Tuning an antibody Fv against a Niabella LuxR-family protein

The target was a LuxR-family regulatory protein from Niabella, possibly a single domain of it.

Target sequence: MQTQSQWKVERLSEECILRVTMDISVDDIAALLVNDKSKIDLAKEMIRVRQPLFDALSVREKEILRLVIQPLSNKQVAGALNIALDTVKTHRKNLMRKLSCRSLKELMEYRVFYDG

Starting Fv, numbered sequentially along each chain: VH: EVQLQESGPSLVKPSQTLSLTCSVTGDSITLGFWSWIRKFPGNKLEYMGYIDDEGDTDYHPSLKSRISITRDTSKNQYYLQLNSVTTEDTATYYCARDWLDYWGQGTSVTVSS VL: DIVLTQSPATLSVTPGDSVSLSCRASQSVSNYLHWYQQKSHESPRLLIKYASTLESGIPSRFSGSGSGTDFTLSINSVETEDFGMYFCQQDGSSPWTFGGGTKLEIK

Structure prediction before any mutation:
């Protein structure tokens, strides 16, 4: 949705309820609904594709990933696991490959598979 | 369309520094990791090193004392610098993406007096 | 460093023949072994990743097998466009290394 919608947000008194009011055309409403559905469908597909990749990780690999996506720096992960910094870099690179990620931001999307 | 293109001098004198540029289009060098590989006469390939999404580098141990890989994210370019070259550094130099799924065309570099 | 030894160094065949190219690692690389093709005046092209997974767009006559230290690239019914150099590459241990290559040439 990119329309420059005229937003109004007001806090309704004692219930801590926010009212969001916007003036949009019928065509803008249709575009908004399609855009939100497309984002939901993309998120569902990403979870579907990623679940098997996550499930295939060992307990050790899941432990390392959990620290990496906090996020902790490579140095902080090295300290937490009492391992060399270069070993952490190798683990991170291998995890990115196994999980088909090209950035820390994408790795962090695996948080959804941890309880919390 | 992802494309990588190497550029730099084709002739470098011994003891000088070899400097090469990889220009990337169709992808961002802030994602994944970006490598340099060279092919010697006789078809021997050597993986030289990479720069990753956070700007961290890793180098082949035999080159570590004289190699540097850097990047300029505003130009979407990354660079190879190899110091103190000898005739044994004569090779075709390639840049490549990630797990080596996209390669540049390669640039031939001769180190000669 | 993990040394990848490819054999034979040269393989001369007639189109239509089926061939196997060998790559042996000096220590286990698990399934982190990949195969590349390089034709004259071209850049390397990824054929097989993770020992046996065919890269998208690569003809099904190419296949890979093996794990640990012994790997094979097979080409079922070689075609004229298949002649060139074939390299194995490992990234299971740093530094990443390439094999010395096998030249596939017309008999």
């Amino acid at each position: 949705m990119q329309t420059q919608s005229q937003w109004k947000v007001e806090r309704l008194s004692e219930e801590c309820i926010l009212r969001v009011t916007m003036d949009i055309s019928v065509d803008d409403i249709a575009a908004l609904l399609v855009n939100d559905k497309s984002k939901i469908d993309l998120a569902k597909e990403m979870i579907r594709v990623r679940q098997p990749l996550f499930d295939a990780l060992s307990v050790r690999e899941k432990e390392i990933l959990r620290l990496v996506i906090q996020p902790l720096s490579n140095k902080q992960v090295a300290g937490a696991l009492n391992i060399a910094l270069d070993t952490v870099k190798t683990h991170r690179k291998n995890l990115m490959r196994k999980l088909s990620c090209r950035s820390l931001k994408e790795l962090m999307e695996y948080r959804v598979f941890y309880d919390g | 369309e992802v494309q990588l293109q190497e550029s730099g001098p084709s002739l470098v004198k011994p003891s000088q520094t070899l400097s090469l540029t990889c220009s990337v289009t169709g992808d961002s060098i802030t994602l994944g990791f970006w490598s340099w590989i060279r092919k010697f006469p006789g078809n021997k390939l050597e993986y030289m090193g990479y720069i990753d999404d956070e700007g961290d580098t890793d180098y082949h141990p035999s080159l570590k004392s004289r190699i540097s890989i850097t990047r300029d994210t505003s130009k979407n370019q990354y660079y190879l610098q190899l110091n103190s070259v000898t005739t044994e550094d004569t090779a075709t130099y390639y840049c490549a993406r990630d797990w080596l799924d996209y390669w540049g065309q390669g640039t031939s570099v001769t180190v000669s007096s | 460093d993990i040394v990848l030894t490819q054999s034979p160094a040269t393989l001369s065949v007639t189109p239509g023949d089926s061939v196997s190219l060998s790559c042996r690692a000096s220590q286990s690389v698990s399934n982190y072994l990949h195969w590349y093709q390089q034709k004259s005046h071209e850049s390397p092209r990824l054929l097989i990743k993770y020992a046996s997974t065919l890269e998208s767009g690569i003809p099904s006559r190419f296949s890979g097998s093996g794990s640990g230290t012994d790997f094979t690239l097979s080409i079922n019914s070689v075609e004229t466009e298949d002649f060139g150099m074939y390299f194995c590459q490992q990234d299971g241990s740093s530094p990443w290394t390439f094999g010395g290559g096998t030249k596939l040439e017309i008999k």

Every structure and outcome here was a model's prediction, not a lab measurement.

In round 1, VH G32N/E54Y seemed to lower predicted affinity. VH Gly32, in CDR-H1, had hydrogen-bonded backbone to backbone with target Arg102, and VH Glu54, in CDR-H2, had formed a salt bridge with target Arg92. The variant had no reliable pose, so neither swap could be singled out.

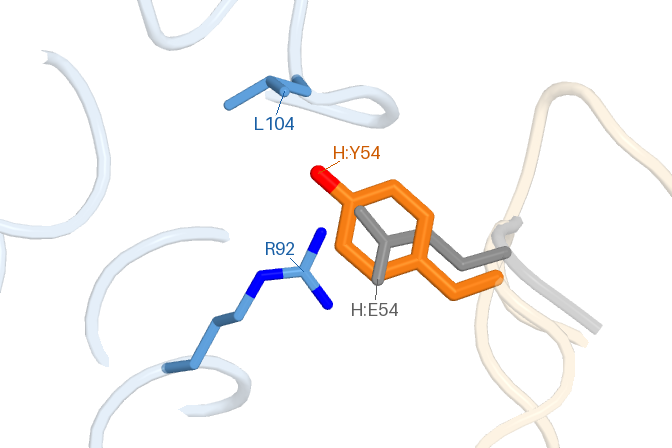
VH E54Y near target Arg92 and Leu104, with the old side chain gray, the new one orange and target residues blue. Only one of the repeated predictions is pictured each time, with dashes for its possible hydrogen bonds; a bond that most other predictions lack is treated as absent in the text.

The thing to know about round 2's VH D27E/R97Q/D98H is that it sharply weakened the modelled interaction. VH Asp27 and Asp98 had both paired with target Arg102, while VH Arg97 lay against it despite their like charges. No clear placement emerged, perhaps because the charges around that arginine had been rearranged.

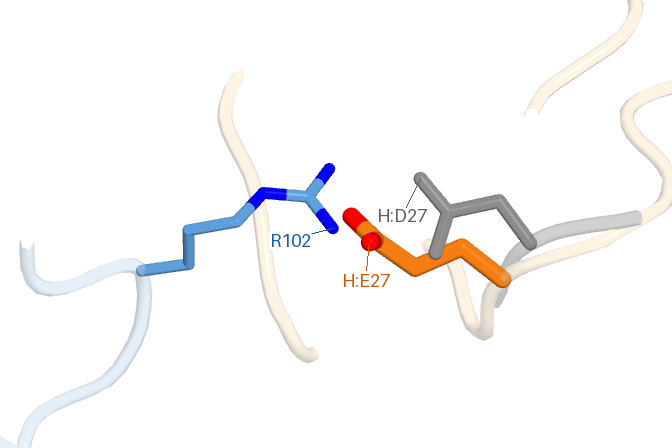
VH D27E laid onto the earlier pose, with target Arg102.

In round 3, VH D53N/D58H/W99T was predicted to weaken binding greatly. VH Asp53 had bridged to target Arg92 and hydrogen-bonded to the Leu104 backbone, VH Trp99 had rested on target Met96 and Arg97, and VH Asp58 had no stable partner. Neutralizing position 53 was one plausible cost, but the pose was unresolved.

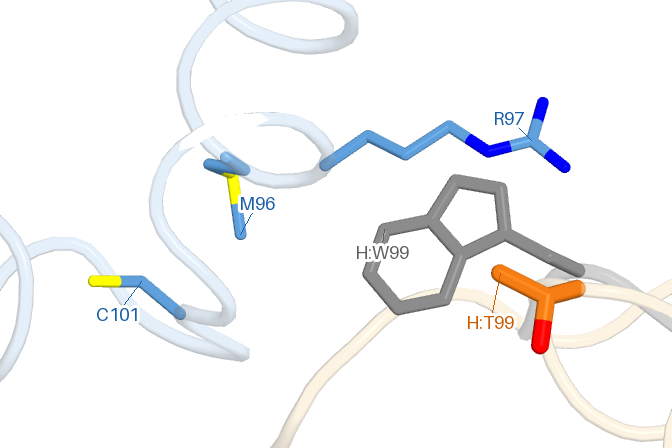
VH W99T laid onto the earlier pose, with target Met96, Arg97 and Cys101.

Carrying VH F33I/R97V, the round 4 design was expected to bind far more weakly than the baseline. The swaps removed a ring lying against target Lys93 and a long side chain lying against target Arg102. Short, branched replacements may have filled those spaces poorly, though the model could not place them.

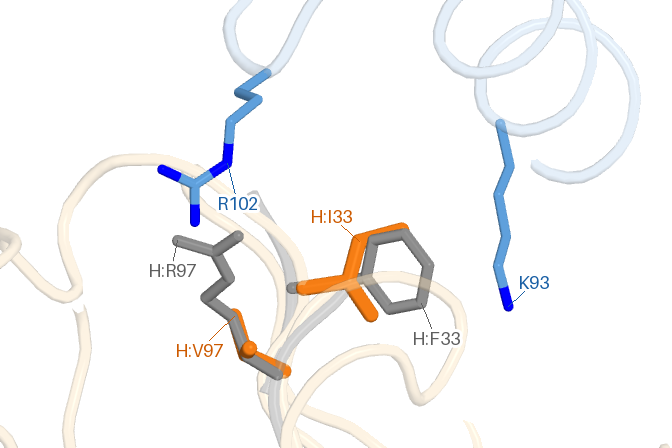
VH F33I/R97V laid onto the earlier pose, with target Lys93 and Arg102.

Round 5 brought VH G32K/Y50A/D56I, and the modelled binder engaged the target much less readily. VH Tyr50 had leaned on target Lys93, while VH Asp56 only grazed target Asn74. No dependable pose remained. Losing the ring, or crowding the Gly32 backbone contact, could have contributed.

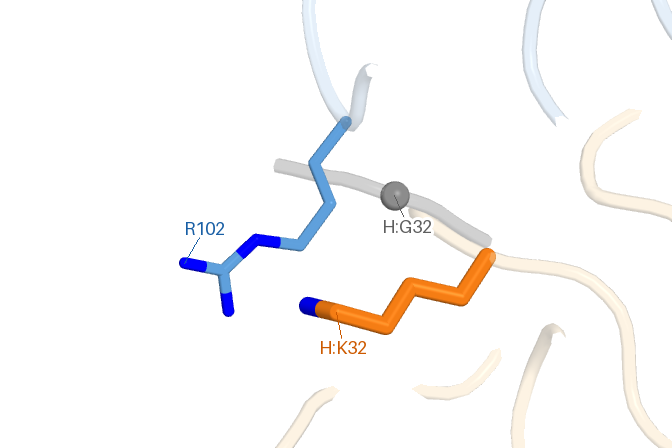
VH G32K beside target Arg102.

Introduced in round 6, VH G32V/Y50L with VL Y50S badly compromised predicted affinity. Besides replacing the glycine, this stripped the rings from target Lys93 and Arg97, the latter covered by VL Tyr50 in CDR-L2. The new contacts could not be established.

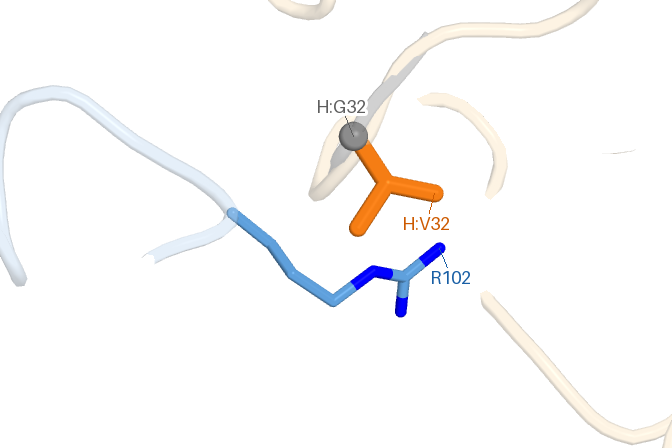
VH G32V laid onto the earlier pose, with target Arg102.

In round 7, VH F33Y with VL W96Y appeared to raise predicted affinity substantially. Both old rings had touched target Lys93, and both tyrosines still did. VH Tyr33 also reached target Met96, while VL Tyr96, in CDR-L3, met target Thr90 and hydrogen-bonded to it. Rings with polar tips may have suited this partly polar helix, even though VH Asp98 lost its bridge to target Arg102. The pair entered the baseline together.

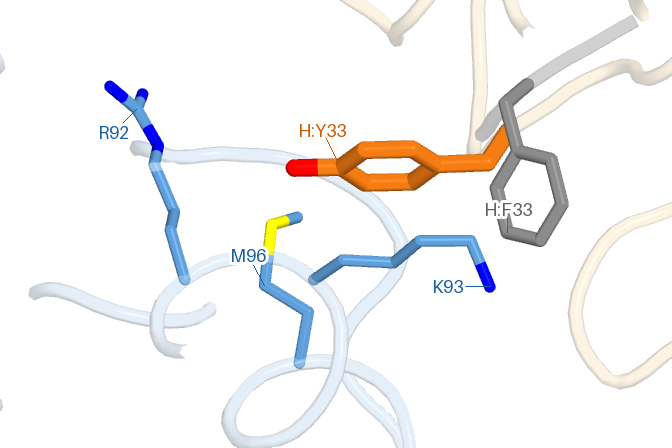
VH F33Y among target Arg92, Lys93 and Met96.

Round 8's VH L31S/Y50W weakened the modelled interaction. VH Ser31 stayed against target Arg102 and made a backbone hydrogen bond to it, and VH Trp50 spread from target Lys93 to Lys89. However, VH Asp58 lost the salt bridge it had by then formed with that Lys89, along with its unfavorable approach to target Asp86. The bigger ring may have displaced a useful charge pair.

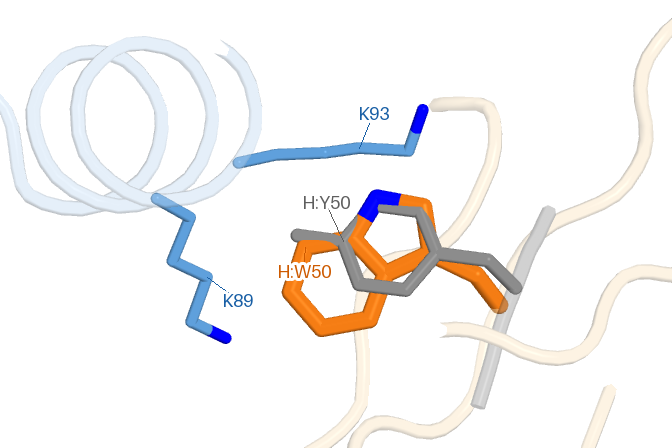
VH Y50W with target Lys89 and Lys93.

In round 9, VH L31S/D53N was predicted to reduce binding severely. VH Leu31 had rested on target Arg102, and VH Asp53 had touched target Ser103 and bonded to the Leu104 backbone. Both swaps thus altered the grip on one target loop, and no convincing pose survived.

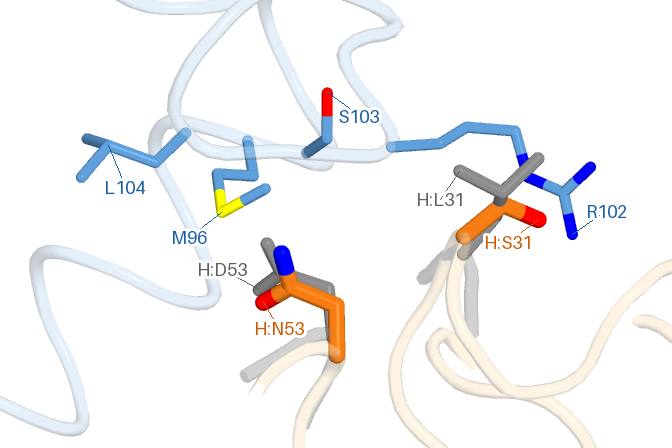
VH L31S/D53N laid onto the earlier pose, with target Met96, Arg102, Ser103 and Leu104.

With VH E54R/L100G, the round 10 design was expected to bind more strongly than the baseline. VH Arg54 gave up the glutamate's bridge to target Arg92 but lay along that residue, kept touching Leu104 and hydrogen-bonded to Asn74. Its reach may have outweighed the repulsion. VH position 100, in CDR-H3, made no lasting contact before or after, while VL Tyr32 gained a hydrogen bond to target Lys98. Both swaps were kept, their separate effects unknown.

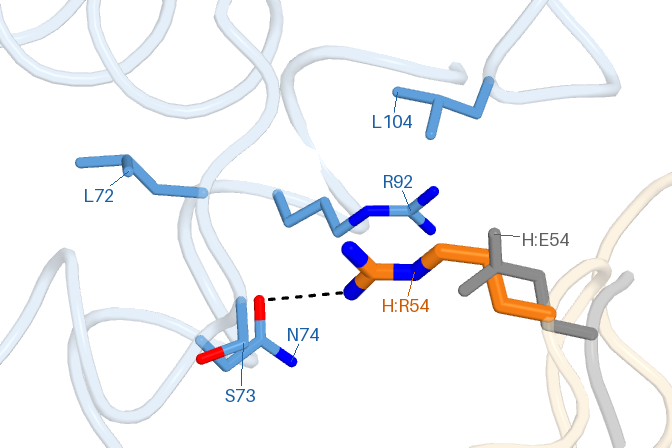
VH E54R with target Asn74, Arg92 and Leu104.

Round 11 applied VH L31S/D53N to this new baseline, and the modelled binder took to the target far less readily. The pose shifted. VH Ser31 left target Arg102 and merely brushed Leu104, while VH Asn53 lost its hold on target Arg92, Ser103 and Leu104 and drifted toward Pro71, Leu72 and Ser73. VH Asp52 lost its bridge to target Arg92, and VH Arg54 its bond to Asn74. The original pair seemed to help anchor the whole arrangement.

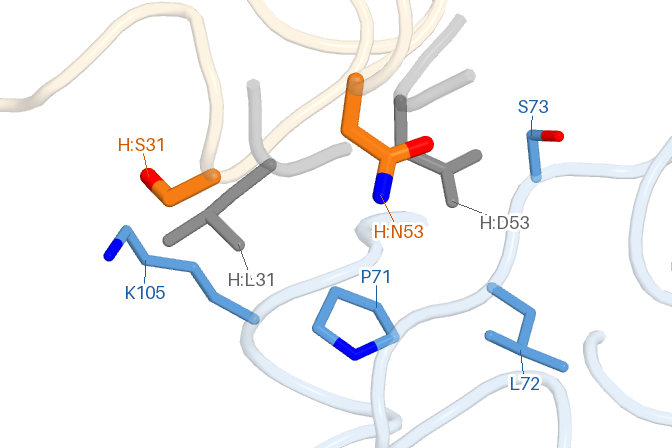
VH L31S/D53N with the old binder laid onto the new pose, near target Pro71, Leu72, Ser73 and Lys105.

Introduced in round 12, VH D27E with VL D91T/S94R gave a much lower predicted affinity. VH Asp27 had paired with target Arg102, and VL Asp91 with target Lys93 and Arg97, while VL Ser94 only skimmed target Asp86 and Thr90. The pose was uncertain, but removing an acid and adding a base plausibly fitted this positive helix badly.

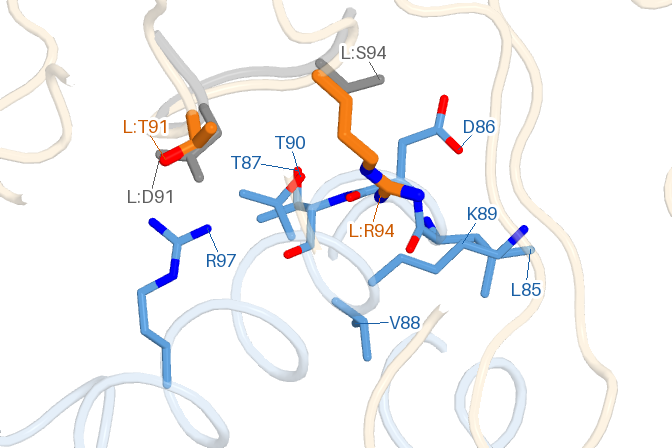
VL D91T/S94R laid onto the earlier pose, with target Asp86, Lys89, Thr90 and Arg97.

In round 13, VH G32A/R54E/T57P seemed to cut predicted affinity steeply, leaving no settled pose. It changed the glycine beside target Arg102, removed the arginine bonded to target Asn74, and put proline where the VH Thr57 backbone had bonded to target Lys89. Proline restricts the backbone and lacks an amide hydrogen, so it may have disturbed that bond.

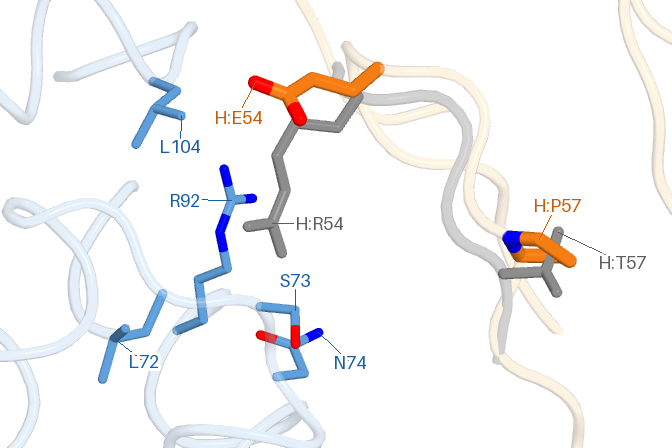
VH R54E/T57P laid onto the earlier pose, with target Asn74, Arg92 and Leu104.

For round 14's VH D27E/D58V, the prediction was a weaker interaction. VH Glu27 preserved the bridge to target Arg102. VH Val58 escaped the repulsion from target Asp86 and still touched Lys89, but could not pair with its charge. Elsewhere, VH Leu31 and Arg54 lost their hydrogen bonds to target Arg102 and Asn74. New contacts from VH Trp99 to target Arg97, and from VL Asn31 and Tyr50 to target Lys98, apparently did not compensate.

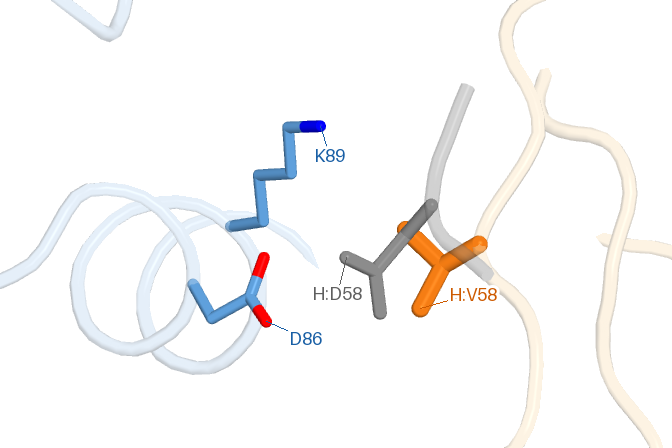
VH D58V with target Asp86 and Lys89.

In round 15, VH Y50L/D98Q with VL Y32L was predicted to weaken binding greatly. Target Lys93 stood to lose both the VH Tyr50 ring and the charge of VH Asp98, by then its salt-bridge partner. VL Tyr32, in CDR-L1, had bonded to target Glu61 and Lys98 and lain against Asn94. Without a trustworthy pose, these losses could not be ranked.

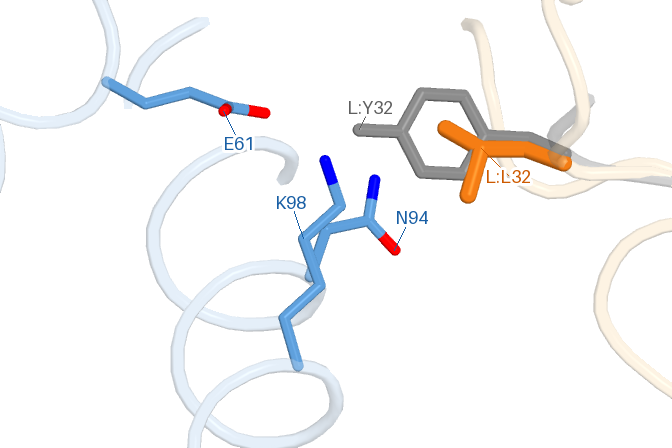
VL Y32L laid onto the earlier pose, with target Glu61, Asn94 and Lys98.

Carrying VH L31M/W99D with VL Y32W, the round 16 design was a stronger predicted binder than the baseline. VH Met31 kept the leucine's contacts with target Arg102 and extended to Ser103. VH Asp99 gave up the tryptophan's contact with target Arg97 and found no stable partner. VL Trp32 lost the tyrosine's hydrogen bonds but covered that Arg97 along with Asn94 and Lys98, and VL Asp91 added a backbone bond to it. One ring may have taken over from another. All three swaps were carried forward.

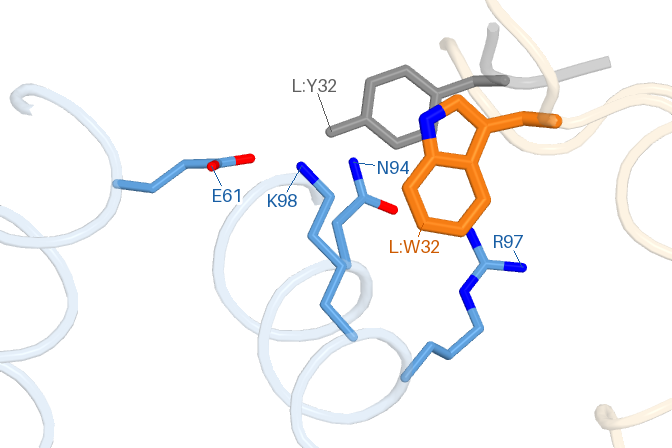
VL Y32W with target Glu61, Asn94, Arg97 and Lys98.

Round 17 brought VH R54K/R97L with VL S94Y, and the modelled binder engaged the target much less readily. Lysine kept the charge at VH 54 but lacked the arginine group that had bonded to target Asn74. Leucine removed a like charge near target Arg102, and tyrosine added bulk where serine had grazed target Thr90. No firm pose emerged to explain the loss.

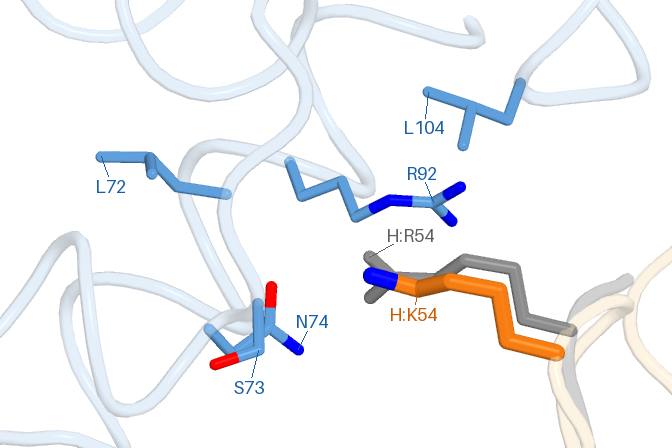
VH R54K laid onto the earlier pose, with target Asn74, Arg92 and Leu104.

The best design was therefore that of round 16, with VH L31M/F33Y/E54R/W99D/L100G and VL Y32W/W96Y. It had a confidently modelled interface and was predicted to bind far better than the start.

Final Fv: VH: EVQLQESGPSLVKPSQTLSLTCSVTGDSITMGYWSWIRKFPGNKLEYMGYIDDRGDTDYHPSLKSRISITRDTSKNQYYLQLNSVTTEDTATYYCARDDGDYWGQGTSVTVSS VL: DIVLTQSPATLSVTPGDSVSLSCRASQSVSNWLHWYQQKSHESPRLLIKYASTLESGIPSRFSGSGSGTDFTLSINSVETEDFGMYFCQQDGSSPYTFGGGTKLEIK

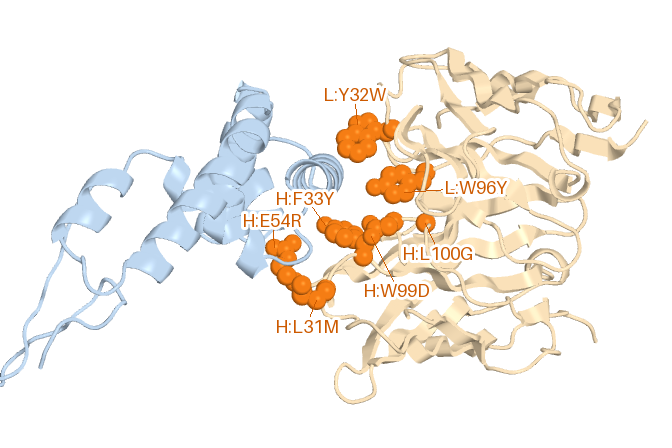
The final complex, with the target pale blue, the binder pale orange and side chains changed from the start as orange spheres.

The predictions favored meeting this target's basic surface with acids and aromatic rings. The acids were VH Asp27 for target Arg102, VH Asp52 and Asp53 for Arg92, VH Asp58 for Lys89, VH Asp98 for Lys93, and VL Asp91 for Lys93 and Arg97. Tyrosines at VH 33, VH 50 and VL 96 lay against target Lys93, with VH Tyr33 also bonding to Arg92, and VL Trp32 covered target Asn94, Arg97 and Lys98. Target Arg102 was best met by methionine at VH 31 and glycine at VH 32, and target Asn74 by arginine at VH 54.

The predictions went against neutralizing those acids, trading those rings for aliphatic side chains, or replacing VH Gly32 or Tyr50. They also gave no support to removing VH Arg97, despite its like-charged neighbor. Since every round combined swaps, these preferences were inferred from groups of changes.